Mutations in an antibody Fv against a Cellulomonadaceae DUF86 domain-containing protein

The target, a DUF86 domain-containing protein from Cellulomonadaceae: MQRDRLFVTGMVDACVRIVHLTDGRDVTELERTPTEREALLWNFTVPGEAANQVSDDLRAAHPDVPWRHATSLRNRIVHGYWAIELDVLVSTARQVVPDMLERLRRAFAALDR

The starting Fv, numbered sequentially along each of VH and VL: VH: EVQLVESGGGLVQPGKSLKLSCEASGFLFEYYEMHWVRQAPGRGLESVAYISPRSRTTKYADAVKGRFTVSRDNAKNLLFLQMNILKSEDTAMYYCARLTFSSSYWGQGTMVTVSS VL: DIQMTQSPSSLPASLGDRVTINCQASQDIGGNLNWYQQKPGKAPKLLIYYTSNLADGVPSRFSGSGSGRDSSFTISSLESEDIGSYYCQQLYSLFVTFGPGTKLEIK

Modelled complex:
Amino acid sequence: MQRDRLFVTGMVDACVRIVHLTDGRDVTELERTPTEREALLWNFTVPGEAANQVSDDLRAAHPDVPWRHATSLRNRIVHGYWAIELDVLVSTARQVVPDMLERLRRAFAALDR
Amino acid sequence: EVQLVESGGGLVQPGKSLKLSCEASGFLFEYYEMHWVRQAPGRGLESVAYISPRSRTTKYADAVKGRFTVSRDNAKNLLFLQMNILKSEDTAMYYCARLTFSSSYWGQGTMVTVSS
Amino acid sequence: DIQMTQSPSSLPASLGDRVTINCQASQDIGGNLNWYQQKPGKAPKLLIYYTSNLADGVPSRFSGSGSGRDSSFTISSLESEDIGSYYCQQLYSLFVTFGPGTKLEIK
Repeated sequence: MQRDRLFVTGMVDACVRIVHLTDGRDVTELERTPTEREALLWNFTVPGEAANQVSDDLRAAHPDVPWRHATSLRNRIVHGYWAIELDVLVSTARQVVPDMLERLRRAFAALDR
Repeated sequence: EVQLVESGGGLVQPGKSLKLSCEASGFLFEYYEMHWVRQAPGRGLESVAYISPRSRTTKYADAVKGRFTVSRDNAKNLLFLQMNILKSEDTAMYYCARLTFSSSYWGQGTMVTVSS
Repeated sequence: DIQMTQSPSSLPASLGDRVTINCQASQDIGGNLNWYQQKPGKAPKLLIYYTSNLADGVPSRFSGSGSGRDSSFTISSLESEDIGSYYCQQLYSLFVTFGPGTKLEIK
């Protein structure tokens, strides 16, 4: 329970940073801004690590959170970061992460109760 | 539940201005990119404007560049479309939309009619 | 902007028919393509996302496929409730664009 709160908090914070780092930036712009690109890569690993560490009970209670997608993306980054397609990261940040953030905030609220 | 409610449409003369509003509720508005999409009577969907979650980037259809401005107030959950130098071809139903990878939410639309 | 085309523009069909609508982008968009259904007087409804995934609550008779620039949308057996207009949409760029639409009618 306390470990789950820690991991969900870390996931929420990383998702917020991902949205801010990608705000209206496309692949071309991120290719030219290596500090932002590397920060983006790091922040995608945080939810993936946390998704591996949360309890099975938490995952079962919140199946709408894309736990497997986060883990899979983290594994691709860790094992082959030079091969990661930046357009996948940008599209995930724009199209998946906002919904994930909403779902994680609901999971966090449930843990406090 | 996600709700988007447009307002501000009406009948206007060519060359005049109109400002549309969209009130968002039921989601964390400040984390989503937002869109204005229009549909002329009997016609297809046409994307009009895009704005990033924190307003860093806006994009426009070629037909409206220089005339329309999209903006947002994240503290009030409001999306705006300022439409200047209106033309008859701008006559359409205007929708506020949240368009993501696996979901879409649309308002009911607000009708803009540009006629002499 | 990424330009989208659709064919056919109008599609008369009989109940029970298999219908297919095609969509082409002006460039490779990967799988960043969605399909919408619109009923008269209503906002569009998402049916298919990322080329081939059914949106929640969408019947299994709807399907999508494609790659690169080319995509298709299929209704395996047309039902009366499927009448309406269908649009493809790319989400590859920040500025999304729609196909011109296909009006599906009972003949």

All structures and binding effects described here are computed, and none is measured.

Variant 1. Predicted consequence of VH R54D: greatly weakened binding. In the parent, here the starting design, VH R54 in CDR-H2 hydrogen bonds to target H20, lies against H20 and D23, and reaches D23 with a backbone hydrogen bond. The variant cannot be placed reliably on the target. Aspartate is much shorter than arginine and brings a negative charge close to target D23, so lost reach and repulsion are both plausible causes. The parent is kept.

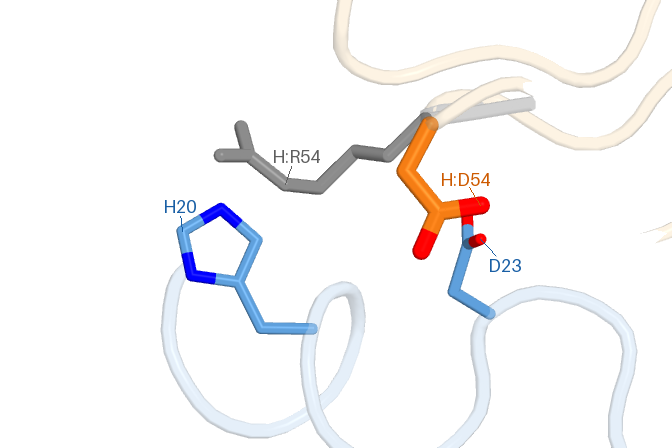
VH R54D, laid onto the parent's pose near target H20 and D23, with the old side chain in gray, the new one in orange and target residues in blue. The close-ups each come from a single predicted structure, whose polar contacts are dashed; some don't hold up in repeat predictions, and the text doesn't count them.

Variant 2. Binding to the target under VH Y32T is predicted to improve. The CDR-H1 tyrosine rests on target P98 and E102 and hydrogen bonds to D99 and the P98 backbone, whereas threonine makes no lasting contact. Elsewhere, VH L28 gains packing against target L101, and VH R56 gains a hydrogen bond to the target G24 backbone. Removing the bulky ring may let the loops settle better against the target, outweighing the contacts it made. This variant becomes the parent.

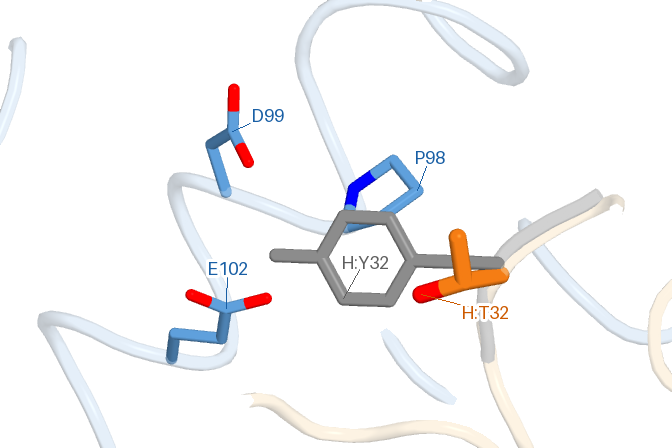
VH Y32T beside target P98, D99 and E102.

Variant 3. Against the target, the VH T100Q form is predicted to perform far worse than the parent. VH T100 in CDR-H3 only grazes target Q95 and D99, and with glutamine there the complex has no dependable model. The loss of such light contacts does not explain the drop, though the longer side chain may be hard to accommodate among its present neighbors. The mutation is not adopted.

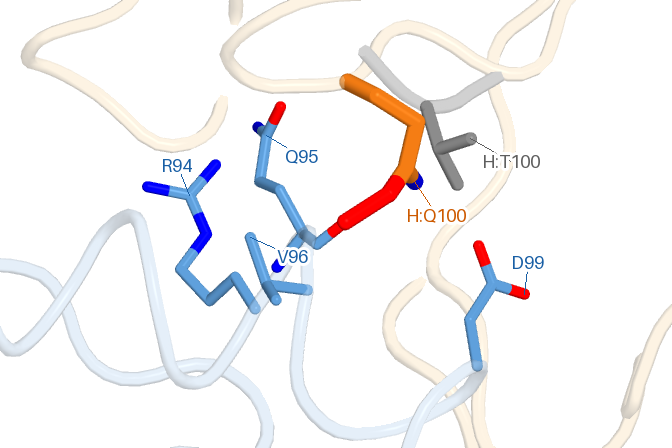
VH T100Q with target R94, Q95, V96 and D99.

Variant 4. Expected consequence of VH F27Y/S55N: much weaker binding. VH 27 in CDR-H1 skims target E102 both before and after, as VH 55 in CDR-H2 does target D23. The one loss is elsewhere, a backbone hydrogen bond from VL Y92 to target R94. These small differences hardly account for so large an effect, and neither mutation can be blamed individually. The parent stands.

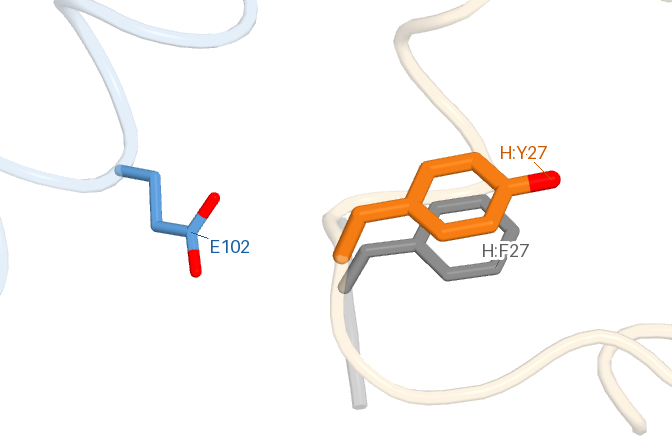
VH F27Y next to target E102.

Variant 5. Under VH R56I/VL L94D, modelled binding is severely impaired. VH R56 in CDR-H2 lies along target D23 and R25, hydrogen bonds to D23 and the G24 backbone, and forms a salt bridge with E29, although it sits near the like charge of R25. VL L94 in CDR-L3 rests against target G24 and R94. The variant yields no trustworthy pose. Isoleucine cannot form the salt bridge and aspartate offers little nonpolar surface, so either mutation could be responsible. Both are dropped.

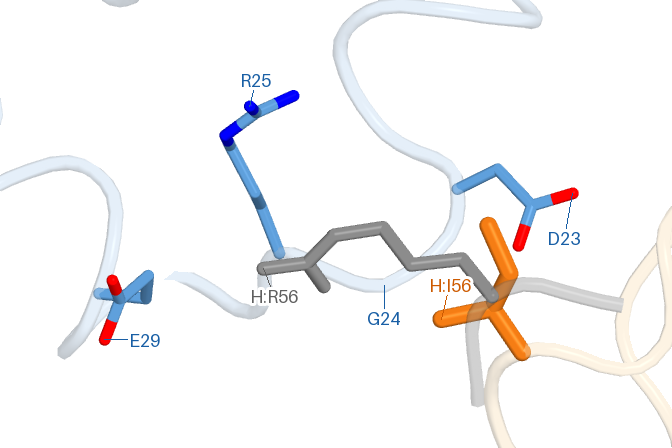
VH R56I with target D23, G24, R25 and E29.

Variant 6. The VL T51A form is expected to perform on a par with the parent. This CDR-L2 position has no persistent contact with the target as either threonine or alanine, which fits the neutral result. The parent keeps its threonine.

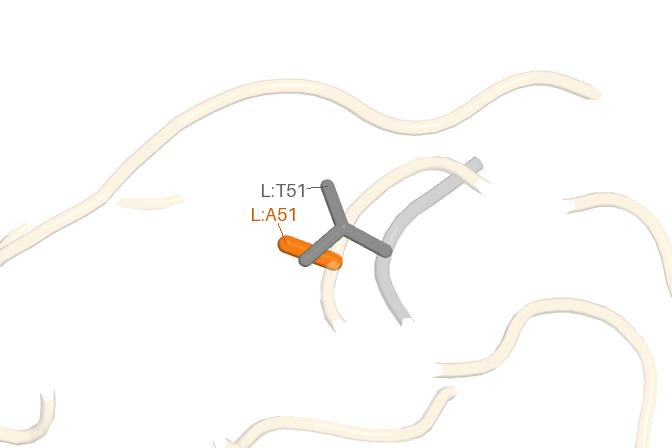
VL T51A, with no target residue near enough to be drawn.

Variant 7. Predicted consequence of VH E33Q/T100Q: strengthened binding. VH E33 in CDR-H1 gives up its salt bridge with target R94, and the glutamine packs against that arginine instead. VH Q100 hydrogen bonds to the target R94 backbone, where threonine only brushed Q95 and D99. Two backbone hydrogen bonds disappear, from VH F101 to target Q95 and from VL S93 to target R94.

T100Q alone fares very badly on this same parent in variant 3, so its effect depends on the residue at VH 33. Perhaps releasing the salt bridge allows a local rearrangement in which VH Q100 can reach the target backbone. E33Q is not tested alone, so the gain belongs to the pair, and both are carried forward.

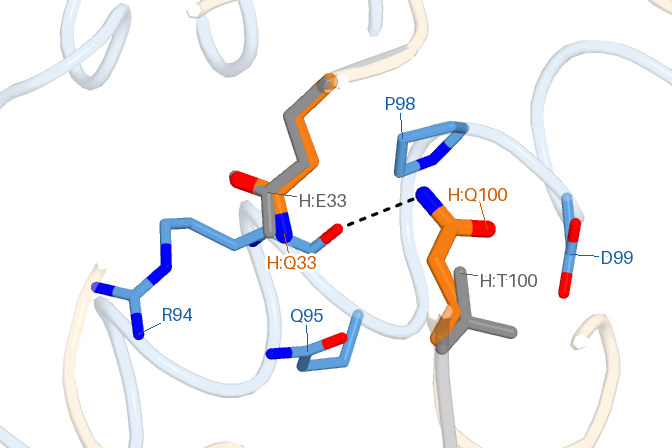
VH E33Q/T100Q with target R94, Q95, P98 and D99.

Variant 8. Binding under VL T51A, now on the updated parent, is predicted to be preserved. Again neither side chain engages the target, suggesting that the changes in VH have given this position no new role. The parent is unchanged.

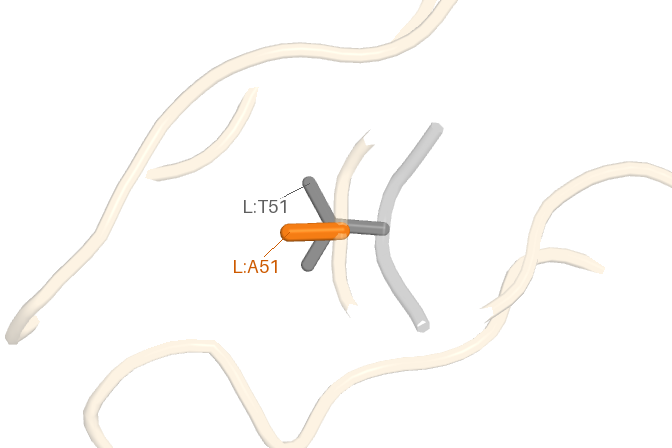
VL T51A, with no target residue within drawing range.

Variant 9. Against the target, the VH F101P form is computed to do far worse than the parent. VH F101 in CDR-H3 lies against the helical target residues Q95 and V96, and the proline variant finds no well-defined binding position. Proline removes the aromatic surface and also restricts the loop backbone, and either could unseat CDR-H3. Phenylalanine stays.

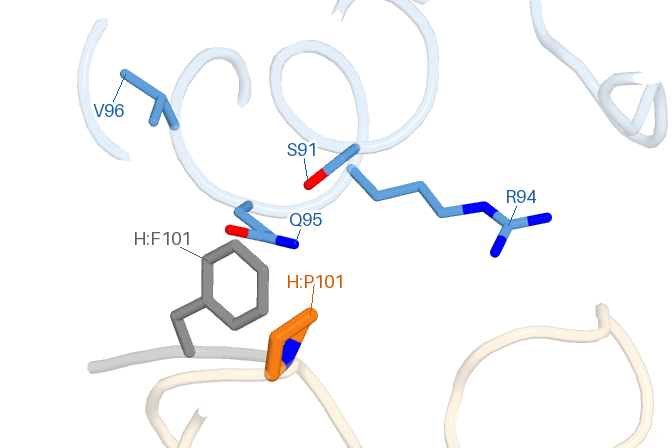
VH F101P with target S91, R94, Q95 and V96.

Variant 10. Modelled consequence of VL S93V: sharply weakened binding. VL S93 in CDR-L3 makes only glancing contact with target R94, yet with valine the placement of the Fv becomes uncertain. The direct contact does not explain this. A branched, nonpolar side chain might distort the loop or crowd its polar surroundings. Serine is retained.

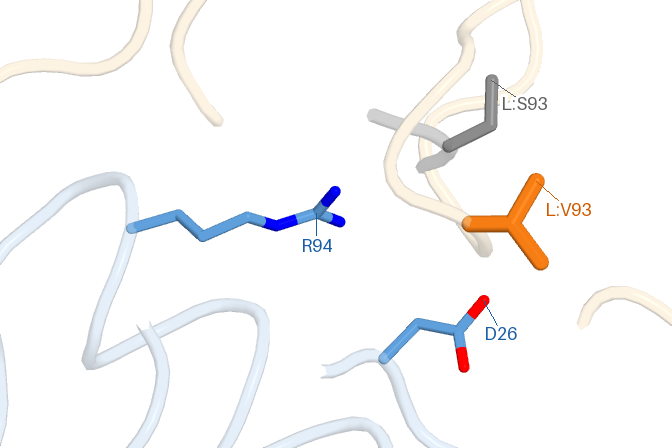
VL S93V near target D26 and R94.

Variant 11. Binding to the target under VH R56Y is predicted to be heavily impaired. The parent's arginine runs along target D23 and R25, with a backbone hydrogen bond to D23 and a salt bridge to E29. The tyrosine variant gives no reliable complex. Unlike variant 5, this one isolates the position, and it suggests that arginine's charge and flexible reach are worth more than any repulsion from target R25. The parent is kept.

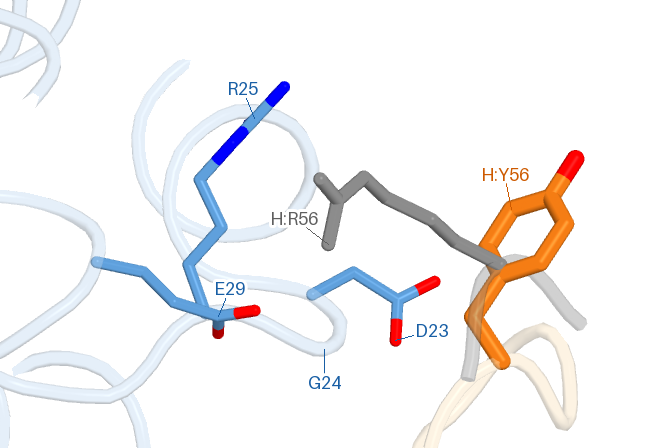
VH R56Y beside target D23, G24, R25 and E29.

Variant 12. The VH Y50E/R56L form is expected to perform much worse than the parent. VH 50 in CDR-H2 loses its faint contact with target G24. VH L56 keeps the backbone hydrogen bond to target D23 and packs against D23 and G24, but the E29 salt bridge is gone, along with the nearness of two positive charges at R25.

Other contacts shift too. VH Y31 loses its packing on target V19 and its hydrogen bond to R105, and VH S52 no longer packs against target D23. In exchange, VH L28 meets target R105, VH T32 meets target P98, and VH R54 hydrogen bonds to the target H20 backbone. The lost salt bridge is a plausible cause, in line with variant 11, but Y50E may contribute. Neither mutation is kept.

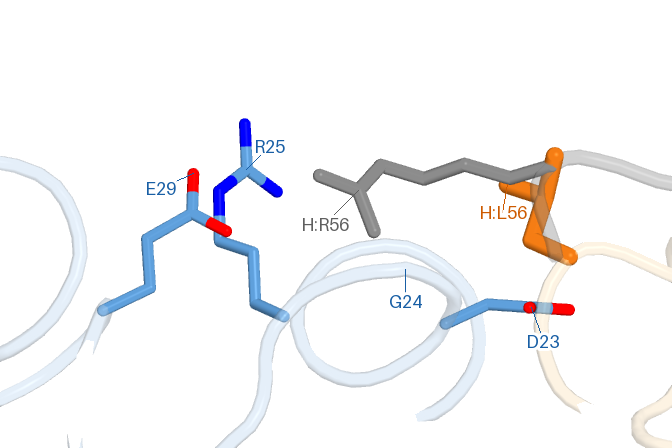
VH R56L with target D23, G24, R25 and E29.

Variant 13. Predicted consequence of VH S52K: far weaker binding. VH S52 in CDR-H2 sits against target D23 and hydrogen bonds to it. Lysine might seem a natural partner for an aspartate, but the variant cannot be docked with any certainty. The site probably has room for a short hydrogen-bonding group and not for a long charged one. The parent stands.

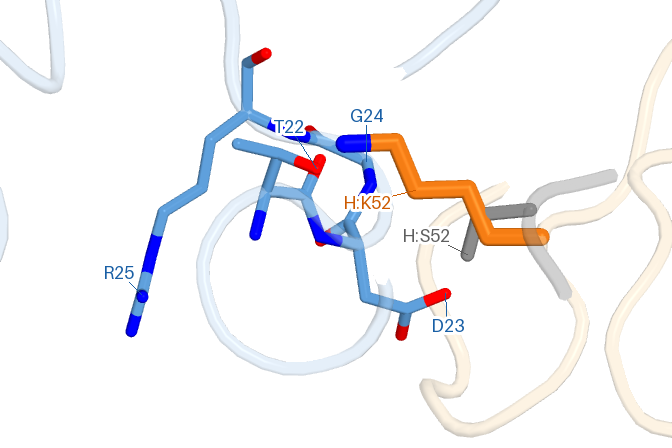
VH S52K, laid onto the parent's pose near target T22, D23, G24 and R25.

Variant 14. Under VH S104T, computed binding is improved. Neither residue at this CDR-H3 position holds a contact with the target. Elsewhere, VH Q33 gains a hydrogen bond to target Q95, while VH R54 stops packing against target D23 and VH R98 loses its salt bridge with target D99. The effect appears indirect, perhaps through the added methyl group adjusting the shape of CDR-H3, and the contacts alone do not settle why it helps. This variant becomes the parent.

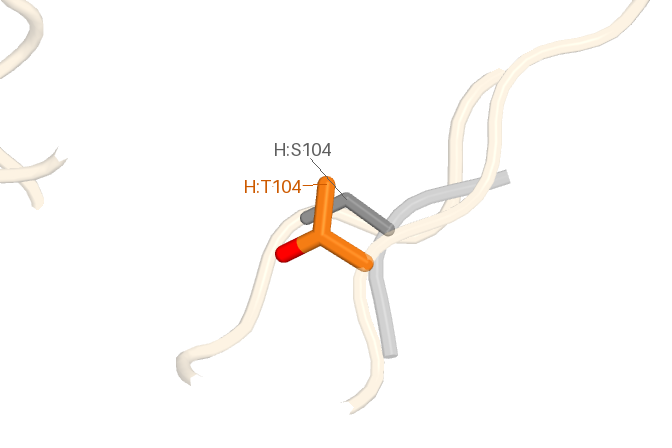
VH S104T, with no target residue close enough to be drawn.

Variant 15. Against the target, the VH S52R/R56K form is predicted to perform far worse than the parent. The mutations replace the serine that hydrogen bonds to target D23 and the arginine that spans target D23, G24, R25 and E29, and no credible pose results. Crowding at VH 52 would agree with variant 13. Lysine keeps the charge at VH 56 but lacks arginine's broad hydrogen-bonding group, and its own effect cannot be separated here. Both are dropped.

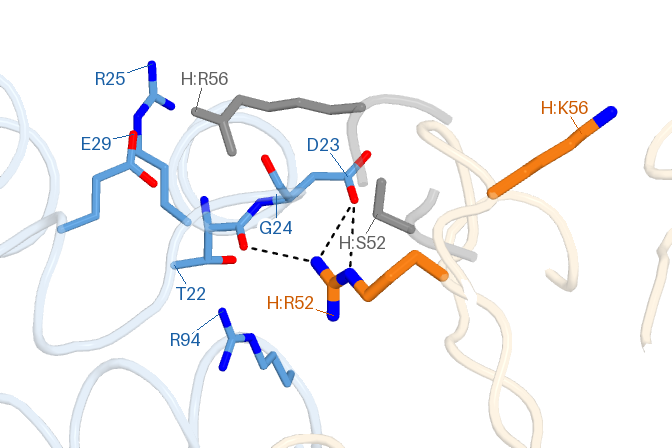
VH S52R/R56K with target T22, D23, G24, R25, E29 and R94.

The best design is variant 14, which carries VH Y32T/E33Q/T100Q/S104T. It is predicted to bind far better than the starting Fv, and its interface is modelled with confidence.

Its sequence: VH: EVQLVESGGGLVQPGKSLKLSCEASGFLFEYTQMHWVRQAPGRGLESVAYISPRSRTTKYADAVKGRFTVSRDNAKNLLFLQMNILKSEDTAMYYCARLQFSSTYWGQGTMVTVSS VL: DIQMTQSPSSLPASLGDRVTINCQASQDIGGNLNWYQQKPGKAPKLLIYYTSNLADGVPSRFSGSGSGRDSSFTISSLESEDIGSYYCQQLYSLFVTFGPGTKLEIK

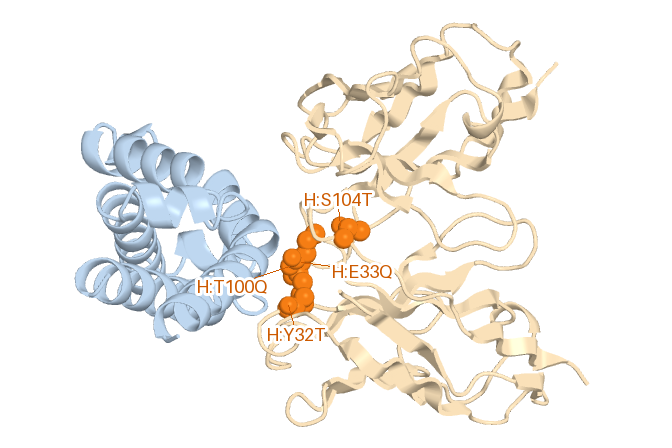
The whole final complex, with the target in pale blue, the Fv in pale orange and the side chains that differ from the start as orange spheres.

At the target's D23 to R25 loop and the neighboring H20 and E29, the predictions favor keeping CDR-H2 as it is. That means a small hydrogen-bonding residue at VH 52 for D23, arginine at VH 54 against H20, and arginine at VH 56 to reach E29, with VH T57 bonding to the G24 backbone. VL L94 adds nonpolar packing against target G24, R25 and R94.

Along the target helix bearing R94 and Q95, they favor neutral polar side chains at VH 33 and VH 100, introduced together as glutamines, and an aromatic VH F101 against Q95 and V96. The backbones of VL L91 and VL Y92 hydrogen bond to target Q95 and R94, respectively. In the final model, VH S103 hydrogen bonds to target D99 and VH R98 pairs with target E102. VH L28, Y31 and P53 cover the nonpolar target residues V16, V19 and L101, though no variant tests these three. Threonine is preferred to tyrosine at VH 32 and to serine at VH 104, despite making no steady contact at either.

The predictions argue against long basic residues at VH 52, aspartate at VH 54, giving up VH R56, proline at VH 101, valine at VL 93, the VH F27Y/S55N pair, and glutamine at VH 100 while VH 33 is still glutamate.